Nanobody variants against an Aeromonas MerR family transcriptional regulator

Target sequence: MYIGEFARLAGSTPKAVRLYEQLGLLPEPRRRGKYRVYRAEDLEWVGFIREAQRLGCKLGELVPLLAGVTSLDHFPWQKVEQLIADKLAQIEAEVARLQRQHQGLSQCATLLAQHPCRYGAPARQSPDAQDHPAAADRGQKVA

Starting nanobody, numbered sequentially along its chain: QVQLQESGGGLVQPGGSLRLSCAASGTILSLFRTGWYRQAPGKERELVASIGDDGTPAYAESVEGRFTISRDNVKNTLYLQMNSLKPEDTAMYYCRDLFLGSWGQGTQVTVSS

In silico complex, binder last:
Amino acid sequence: MYIGEFARLAGSTPKAVRLYEQLGLLPEPRRRGKYRVYRAEDLEWVGFIREAQRLGCKLGELVPLLAGVTSLDHFPWQKVEQLIADKLAQIEAEVARLQRQHQGLSQCATLLAQHPCRYGAPARQSPDAQDHPAAADRGQKVA
Amino acid sequence: QVQLQESGGGLVQPGGSLRLSCAASGTILSLFRTGWYRQAPGKERELVASIGDDGTPAYAESVEGRFTISRDNVKNTLYLQMNSLKPEDTAMYYCRDLFLGSWGQGTQVTVSS
Repeated sequence: MYIGEFARLAGSTPKAVRLYEQLGLLPEPRRRGKYRVYRAEDLEWVGFIREAQRLGCKLGELVPLLAGVTSLDHFPWQKVEQLIADKLAQIEAEVARLQRQHQGLSQCATLLAQHPCRYGAPARQSPDAQDHPAAADRGQKVA
Repeated sequence: QVQLQESGGGLVQPGGSLRLSCAASGTILSLFRTGWYRQAPGKERELVASIGDDGTPAYAESVEGRFTISRDNVKNTLYLQMNSLKPEDTAMYYCRDLFLGSWGQGTQVTVSS
């Protein structure tokens, strides 16, 4: 199949496929005349790269992993397992960070929703205003 | 463990229709781009339709307009509606993700008069 159909089926674009070829992430495709011709096996290469990027892997991480790999028979299973483990650790740390952020914002929302000034309660008087009321209250202090 | 079970194949006359199903367990089909492949005797496997995690379908030119891929996320099941079937659609059909998926046993579709 030609690059347009190939890219669509892989969930990618011709531009991305050409970039992957330039970076050495894909084996060199066969040609029919001037056009690149792709096989179903080649879809797995693009599929892996595309999904890895969607899940947070950068192309720079994938190039060292896939350099020199010419077929799925030579797929670097142990290196892929290590990359996945590293990404999971990174994701677990980010989830923990986001959970702390969520808890903090939730507490802020609760405090703001319960703040007396929001619901028309009298503003908290300054310490001076509470200790010495205005002139009317000065007469009451003679006590 | 991931298991994909294809079903719905059979013998049909040219111009007929079939609906293939792929029930998945041990995985969530919407996590990855998933598709239907087919392989006729003596030929290479080809991907005929795929559907992305966002539900966007794509089709090989040989089946566009005749086949419709869909996914039911509640039932975790992938479908392929095949209309206007032709003898050249005769093949073993497999569902598989495009991300390190394994091959199942498949379901046979035979189109003959």

All structures and binding effects described here were computed, not measured.

1. The binder's phenylalanine 99, in CDR3, was changed to arginine. The original ring lay against target Phe48 and Glu51. On this prediction, the replacement would make binding much weaker, so the starting design stayed the reference. The variant could not be placed confidently on the target. A flexible, charged side chain was probably a poor substitute for a ring beside Phe48, even with an acid nearby.

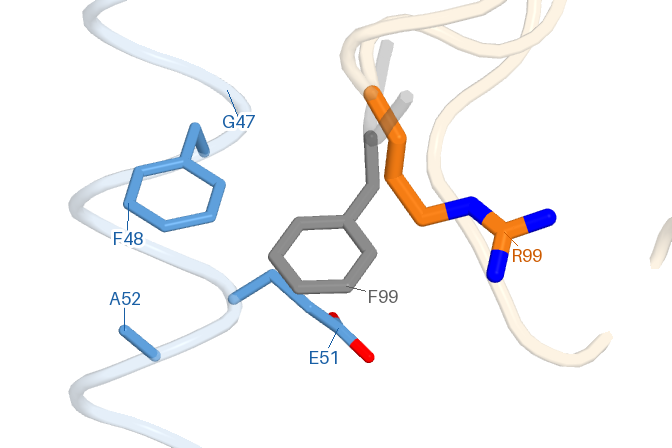
Phenylalanine 99 to arginine near target Phe48 and Glu51, with the old side chain gray, the new one orange and target residues blue. These views use one predicted model apiece and draw its polar contacts as dashes; the text goes by what most predictions agree on, which may be fewer bonds.

2. The same phenylalanine 99, resting on target Phe48 and Glu51, became tyrosine. The variant's predicted grip loosened, and it was set aside. Again no reliable pose emerged. Since tyrosine adds only a hydroxyl, the site may have lacked room or a partner for a polar tip.

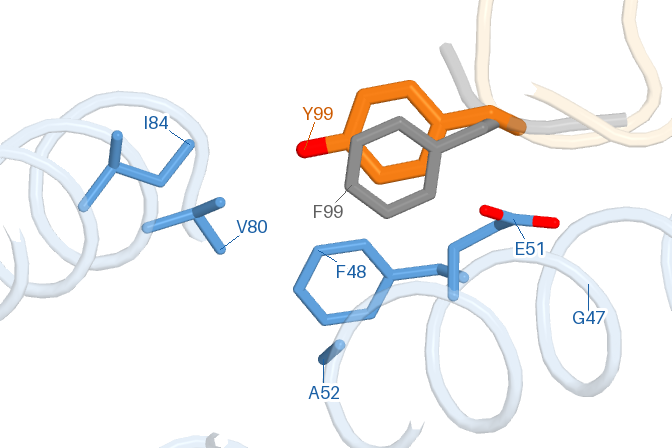
Phenylalanine 99 to tyrosine, with target Phe48, Glu51, Val80 and Ile84.

3. In CDR1, leucine 31, whose backbone hydrogen-bonded to target Arg54, became glutamate. In summary, this was a neutral change in predicted binding, and it was not kept. The backbone bond persisted, but the new acid formed no salt bridge with Arg54, which may explain why its charge brought no benefit.

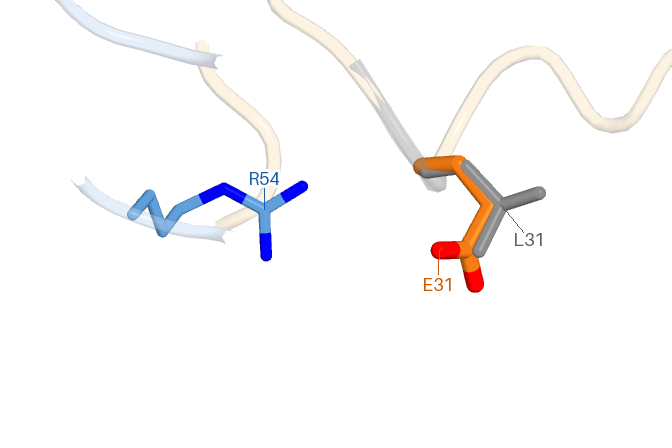
Leucine 31 to glutamate beside target Arg54.

4. This variant combined tyrosine 59 to arginine in CDR2 with leucine 100 to glutamine in CDR3. Tyr59 had made a backbone hydrogen bond to target Arg8, while Leu100 had nestled against target Phe48, Phe75 and Trp77. Introducing the pair decreased predicted affinity, and the reference stood. The binding geometry became uncertain. A polar amide among aromatic rings and a positive charge near Arg8 were both plausible, but inseparable, causes.

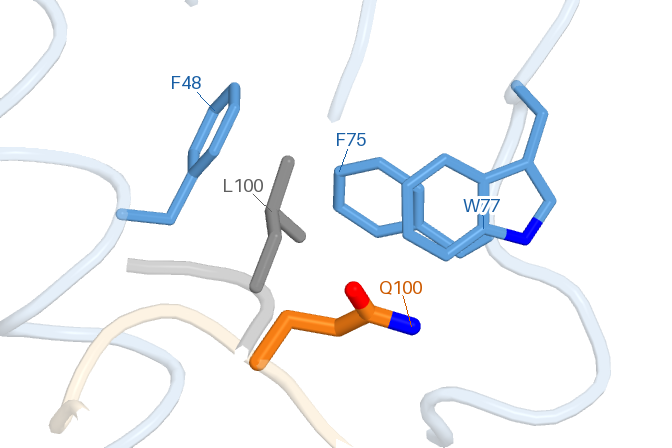
Leucine 100 to glutamine among target Phe48, Phe75 and Trp77.

5. Aspartate 53 in CDR2, which lay against target Arg54 and formed a salt bridge with it, became leucine. The change was probably neutral for modelled binding and was not adopted. Leu53 still touched Arg54, but the salt bridge disappeared, as did a backbone hydrogen bond from binder Arg33 to target Glu51. Packing against the arginine apparently served about as well as pairing with its charge.

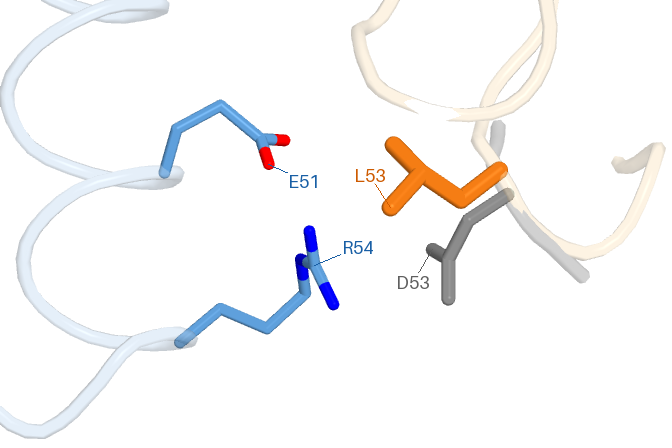
Aspartate 53 to leucine, with target Glu51 and Arg54.

6. Aspartate 53 to histidine was paired with arginine 96 to lysine in CDR3. The old residues had formed salt bridges with target Arg54 and Glu44, respectively. With both replacements in place, the binder was predicted to outperform the reference, and it became the new one. His53 rested against Arg54 without a salt bridge, while Lys96 preserved the pairing with Glu44. A flat ring may suit arginine's planar end, or lysine may fit better; neither replacement was tried alone.

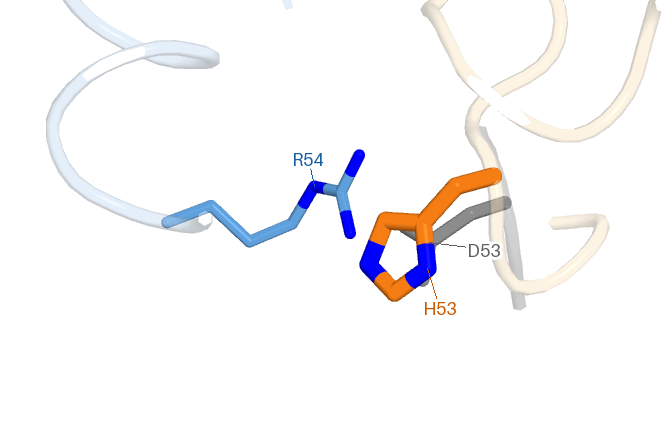
Aspartate 53 to histidine beside target Arg54.

7. Leucine 100, in contact with target Phe48, Phe75 and Trp77, became phenylalanine. On this prediction, binding would be stronger, and the replacement was carried forward with His53 and Lys96. Phe100 kept Phe48 but exchanged the other neighbors for target Glu44, Trp45 and Leu72, and its backbone hydrogen-bonded to that glutamate. The ring probably filled this largely hydrophobic patch better, enough to offset lost backbone bonds from binder Arg33 to target Glu51 and binder Leu98 to target Phe48.

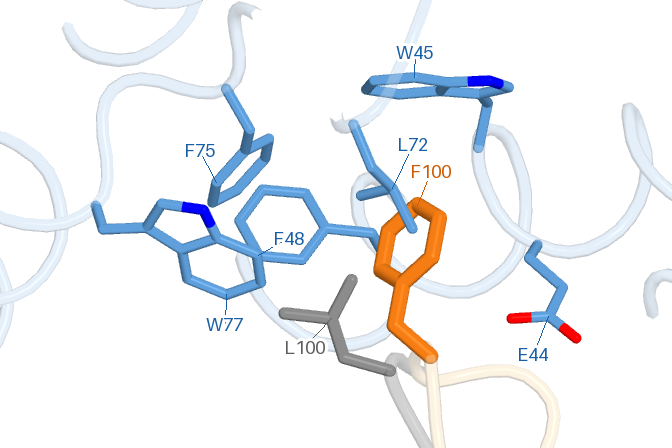
Leucine 100 to phenylalanine, with target Glu44, Trp45, Phe48, Leu72, Phe75 and Trp77.

8. Tyrosine 59, bonded through its backbone to target Arg8, became threonine. The modelled grip neither tightened nor loosened, so tyrosine stayed. Thr59 made the same hydrogen bond, suggesting that the aromatic side chain contributed little.

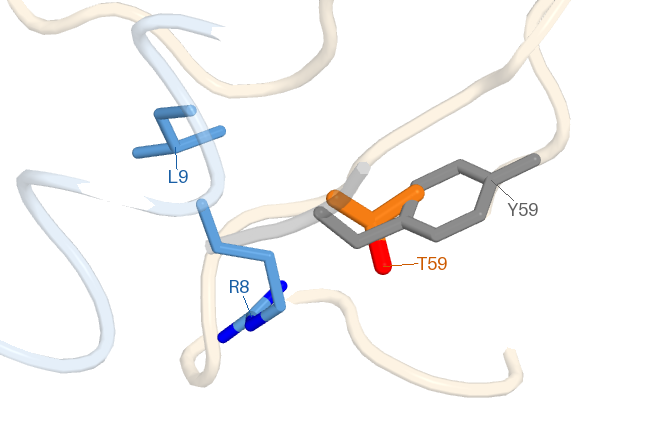
Tyrosine 59 to threonine near target Arg8 and Leu9.

9. Phenylalanine 32 to histidine in CDR1 accompanied alanine 58 to glutamine in CDR2. Phe32 had touched target Glu51, and Ala58 had touched target Arg8 and Leu9. The predicted result was neutral, and neither replacement was retained. Both new residues kept those contacts, His32 added a hydrogen bond to Glu51, and the binder's own framework Glu44 gained a salt bridge with target Arg39. The extra polar contacts may only have repaid the cost of shedding water.

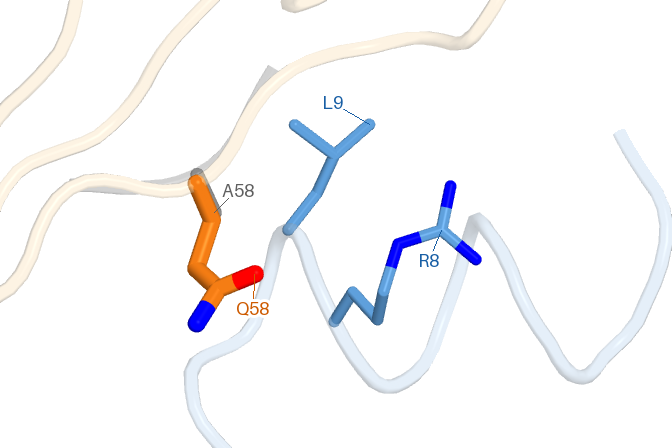
Alanine 58 to glutamine against target Arg8 and Leu9.

10. Arginine 33 to lysine in CDR1 was combined with phenylalanine 100 to alanine. Arg33 had covered target Ala10 and Gly11, while Phe100 had met target Glu44, Trp45, Phe48 and Leu72. Introducing these replacements sharply decreased predicted affinity, and both were dropped. No dependable pose was found. Removing the ring probably left the hydrophobic patch unfilled, though the loss of arginine's flat guanidinium group could also have mattered.

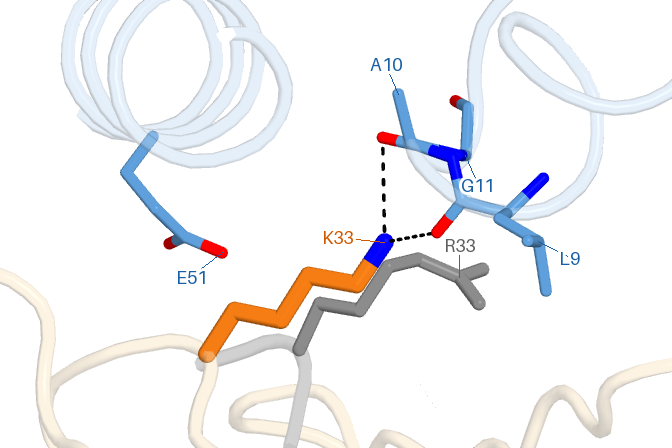
Arginine 33 to lysine, with target Leu9, Ala10, Gly11 and Glu51.

11. Phenylalanine 99 to arginine was tried again, now in the reference containing Phe100, where Phe99 still lay on target Phe48 and Glu51. The modelled variant was probably a far worse binder and was discarded. Arg99 left both partners and only grazed target Glu44, and binder Phe100 lost its backbone bond to that residue. A salt bridge gained between binder Glu44 and target Arg39 did not compensate. The Phe99 ring seemed to help seat the surrounding loop.

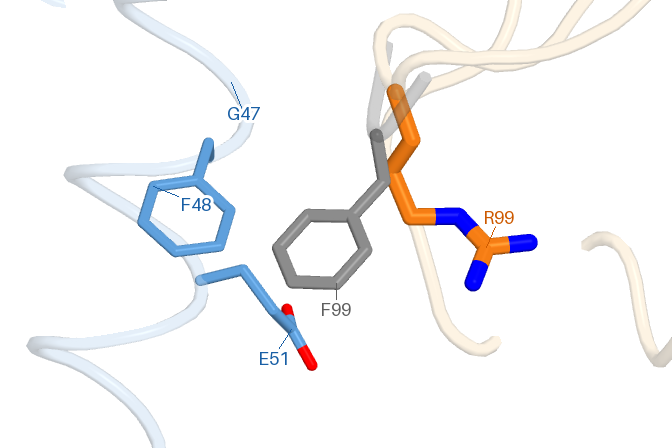
Phenylalanine 99 to arginine, with target Gly47, Phe48 and Glu51.

12. This variant joined arginine 33 to glycine with leucine 98 to glutamine in CDR3. Arg33 had lain over target Ala10 and Gly11; Leu98 had lightly brushed target Leu9, Ala10, Leu43, Glu44, Gly47 and Phe48. With these replacements, the binder was predicted to underperform the reference by a wide margin, and neither was kept. Its position on the target was unresolved. Glycine may have left a gap, or glutamine may have been too polar for its mostly nonpolar surroundings.

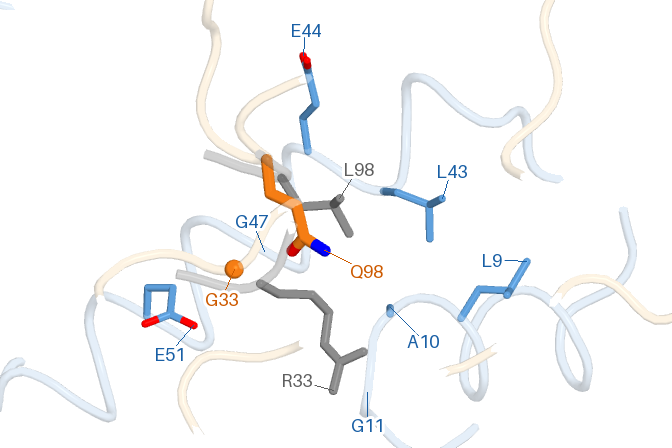
Leucine 98 to glutamine and arginine 33 to glycine, with target Leu9, Ala10, Gly11, Leu43, Glu44, Gly47 and Glu51.

13. Histidine 53 and phenylalanine 100 both became tryptophan. His53 had rested on target Arg54, and Phe100 on target Glu44, Trp45, Phe48 and Leu72. On this prediction, binding would be essentially no different, so the reference held. The tryptophans preserved those contacts, and Trp100 also reached target Phe75 and made a further hydrogen bond to target Glu44. Both sites apparently accepted larger rings, although a gain at one could have masked a loss at the other.

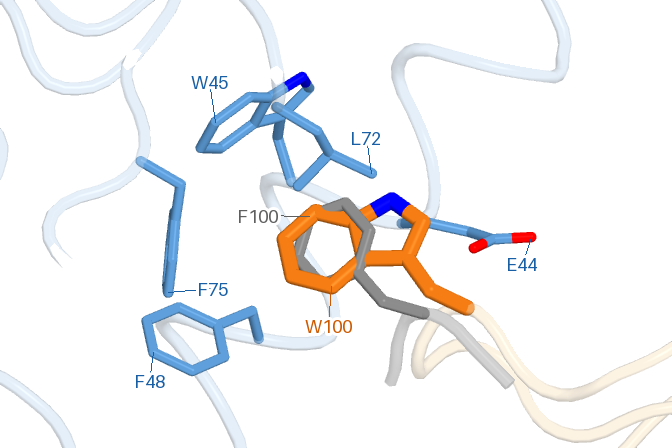
Phenylalanine 100 to tryptophan, with target Glu44, Trp45, Phe48, Leu72 and Phe75.

14. Leucine 31, with its backbone hydrogen bond to target Arg54, became glutamine. The predicted grip tightened, and this variant became the reference. Gln31 made the same bond, so the contacts did not explain the gain. A neutral amide may have suited the spot, though glutamate had been tried only in the starting design.

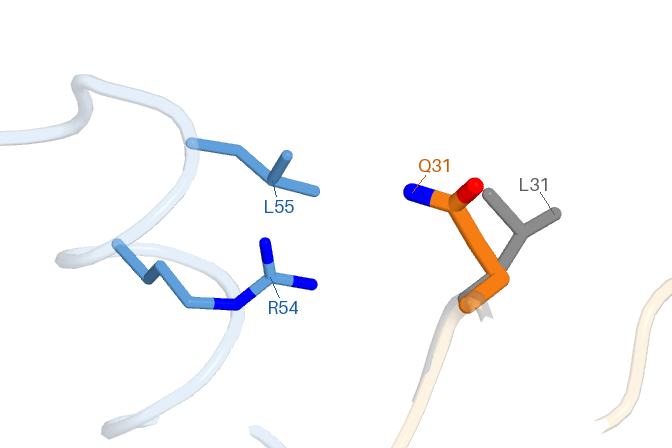
Leucine 31 to glutamine near target Arg54 and Leu55.

15. Glycine 101 in CDR3, which made only slight contact with target Glu44, became lysine. In summary, this was a setback for predicted binding, and glycine was retained. Lys101 formed a salt bridge with target Glu44 and touched target Leu72, and binder Asp97 no longer sat close to that like-charged glutamate. However, binder Phe100 lost both its packing and its backbone bond to Glu44. The added side chain probably shifted the loop at a cost greater than these gains.

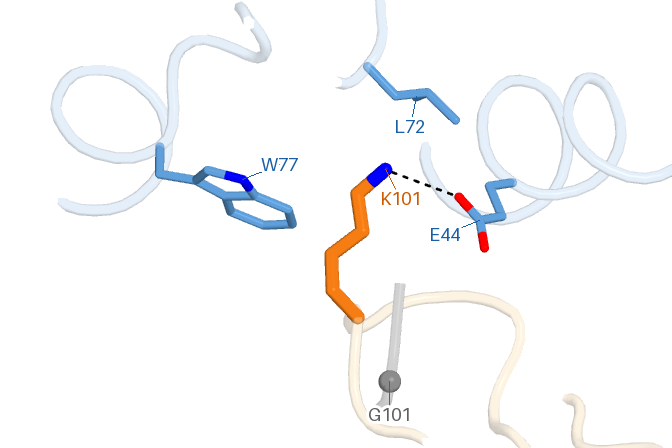
Glycine 101 to lysine, with target Glu44, Leu72 and Trp77.

16. Tyrosine 59, by now only skimming target Arg8 and Leu9, became leucine. Introducing it left predicted affinity about unchanged, and it was not adopted. Leu59 restored the backbone hydrogen bond to Arg8, but as with threonine, the choice of uncharged side chain seemed to matter little.

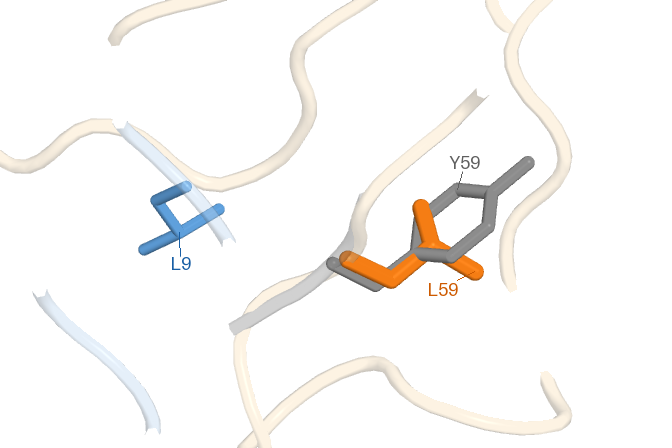
Tyrosine 59 to leucine near target Leu9.

The best design overall was variant 14, carrying leucine 31 to glutamine, aspartate 53 to histidine, arginine 96 to lysine and leucine 100 to phenylalanine. It was predicted to bind far better than the starting nanobody, with moderate confidence in the modelled interface.

Final sequence: QVQLQESGGGLVQPGGSLRLSCAASGTILSQFRTGWYRQAPGKERELVASIGHDGTPAYAESVEGRFTISRDNVKNTLYLQMNSLKPEDTAMYYCKDLFFGSWGQGTQVTVSS

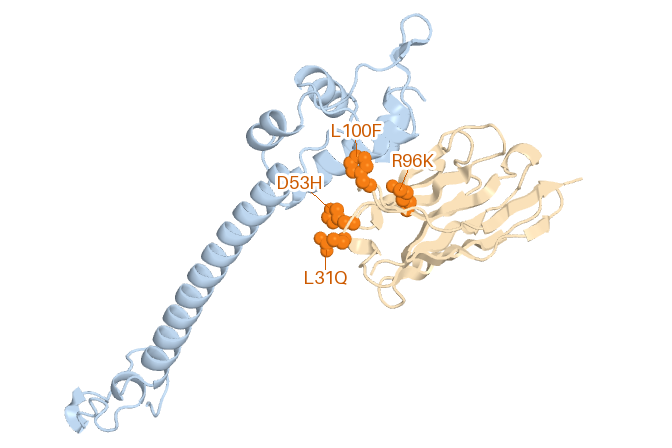
The final complex, with the target pale blue, the binder pale orange and side chains that differ from the start as orange spheres.

For this target, the predictions chiefly favored aromatic residues in CDR3: phenylalanine at binder position 99 against target Phe48 and Glu51, and phenylalanine, or possibly tryptophan, at 100 against target Trp45, Phe48 and Leu72. Target Glu44 was best served by a positive residue at binder position 96 and the backbone of 100, with glycine left at 101. Near target Arg54, the predictions favored glutamine at 31 and accepted histidine, leucine or tryptophan at 53, with no need for a salt bridge. Binder Leu47, Ser50 and Ala58 completed the interface around target Leu9, though the first two were never varied, and position 59 tolerated threonine or leucine.

The predictions argued against arginine or tyrosine at binder position 99 and lysine at 101. Small or polar residues at 100, arginine at 59, and replacement of Arg33 or Leu98 also merited caution, although that evidence came only from paired replacements. Added hydrogen bonds and salt bridges did not reliably improve predicted binding, and were best avoided where they disturbed the seating of Phe99 and Phe100.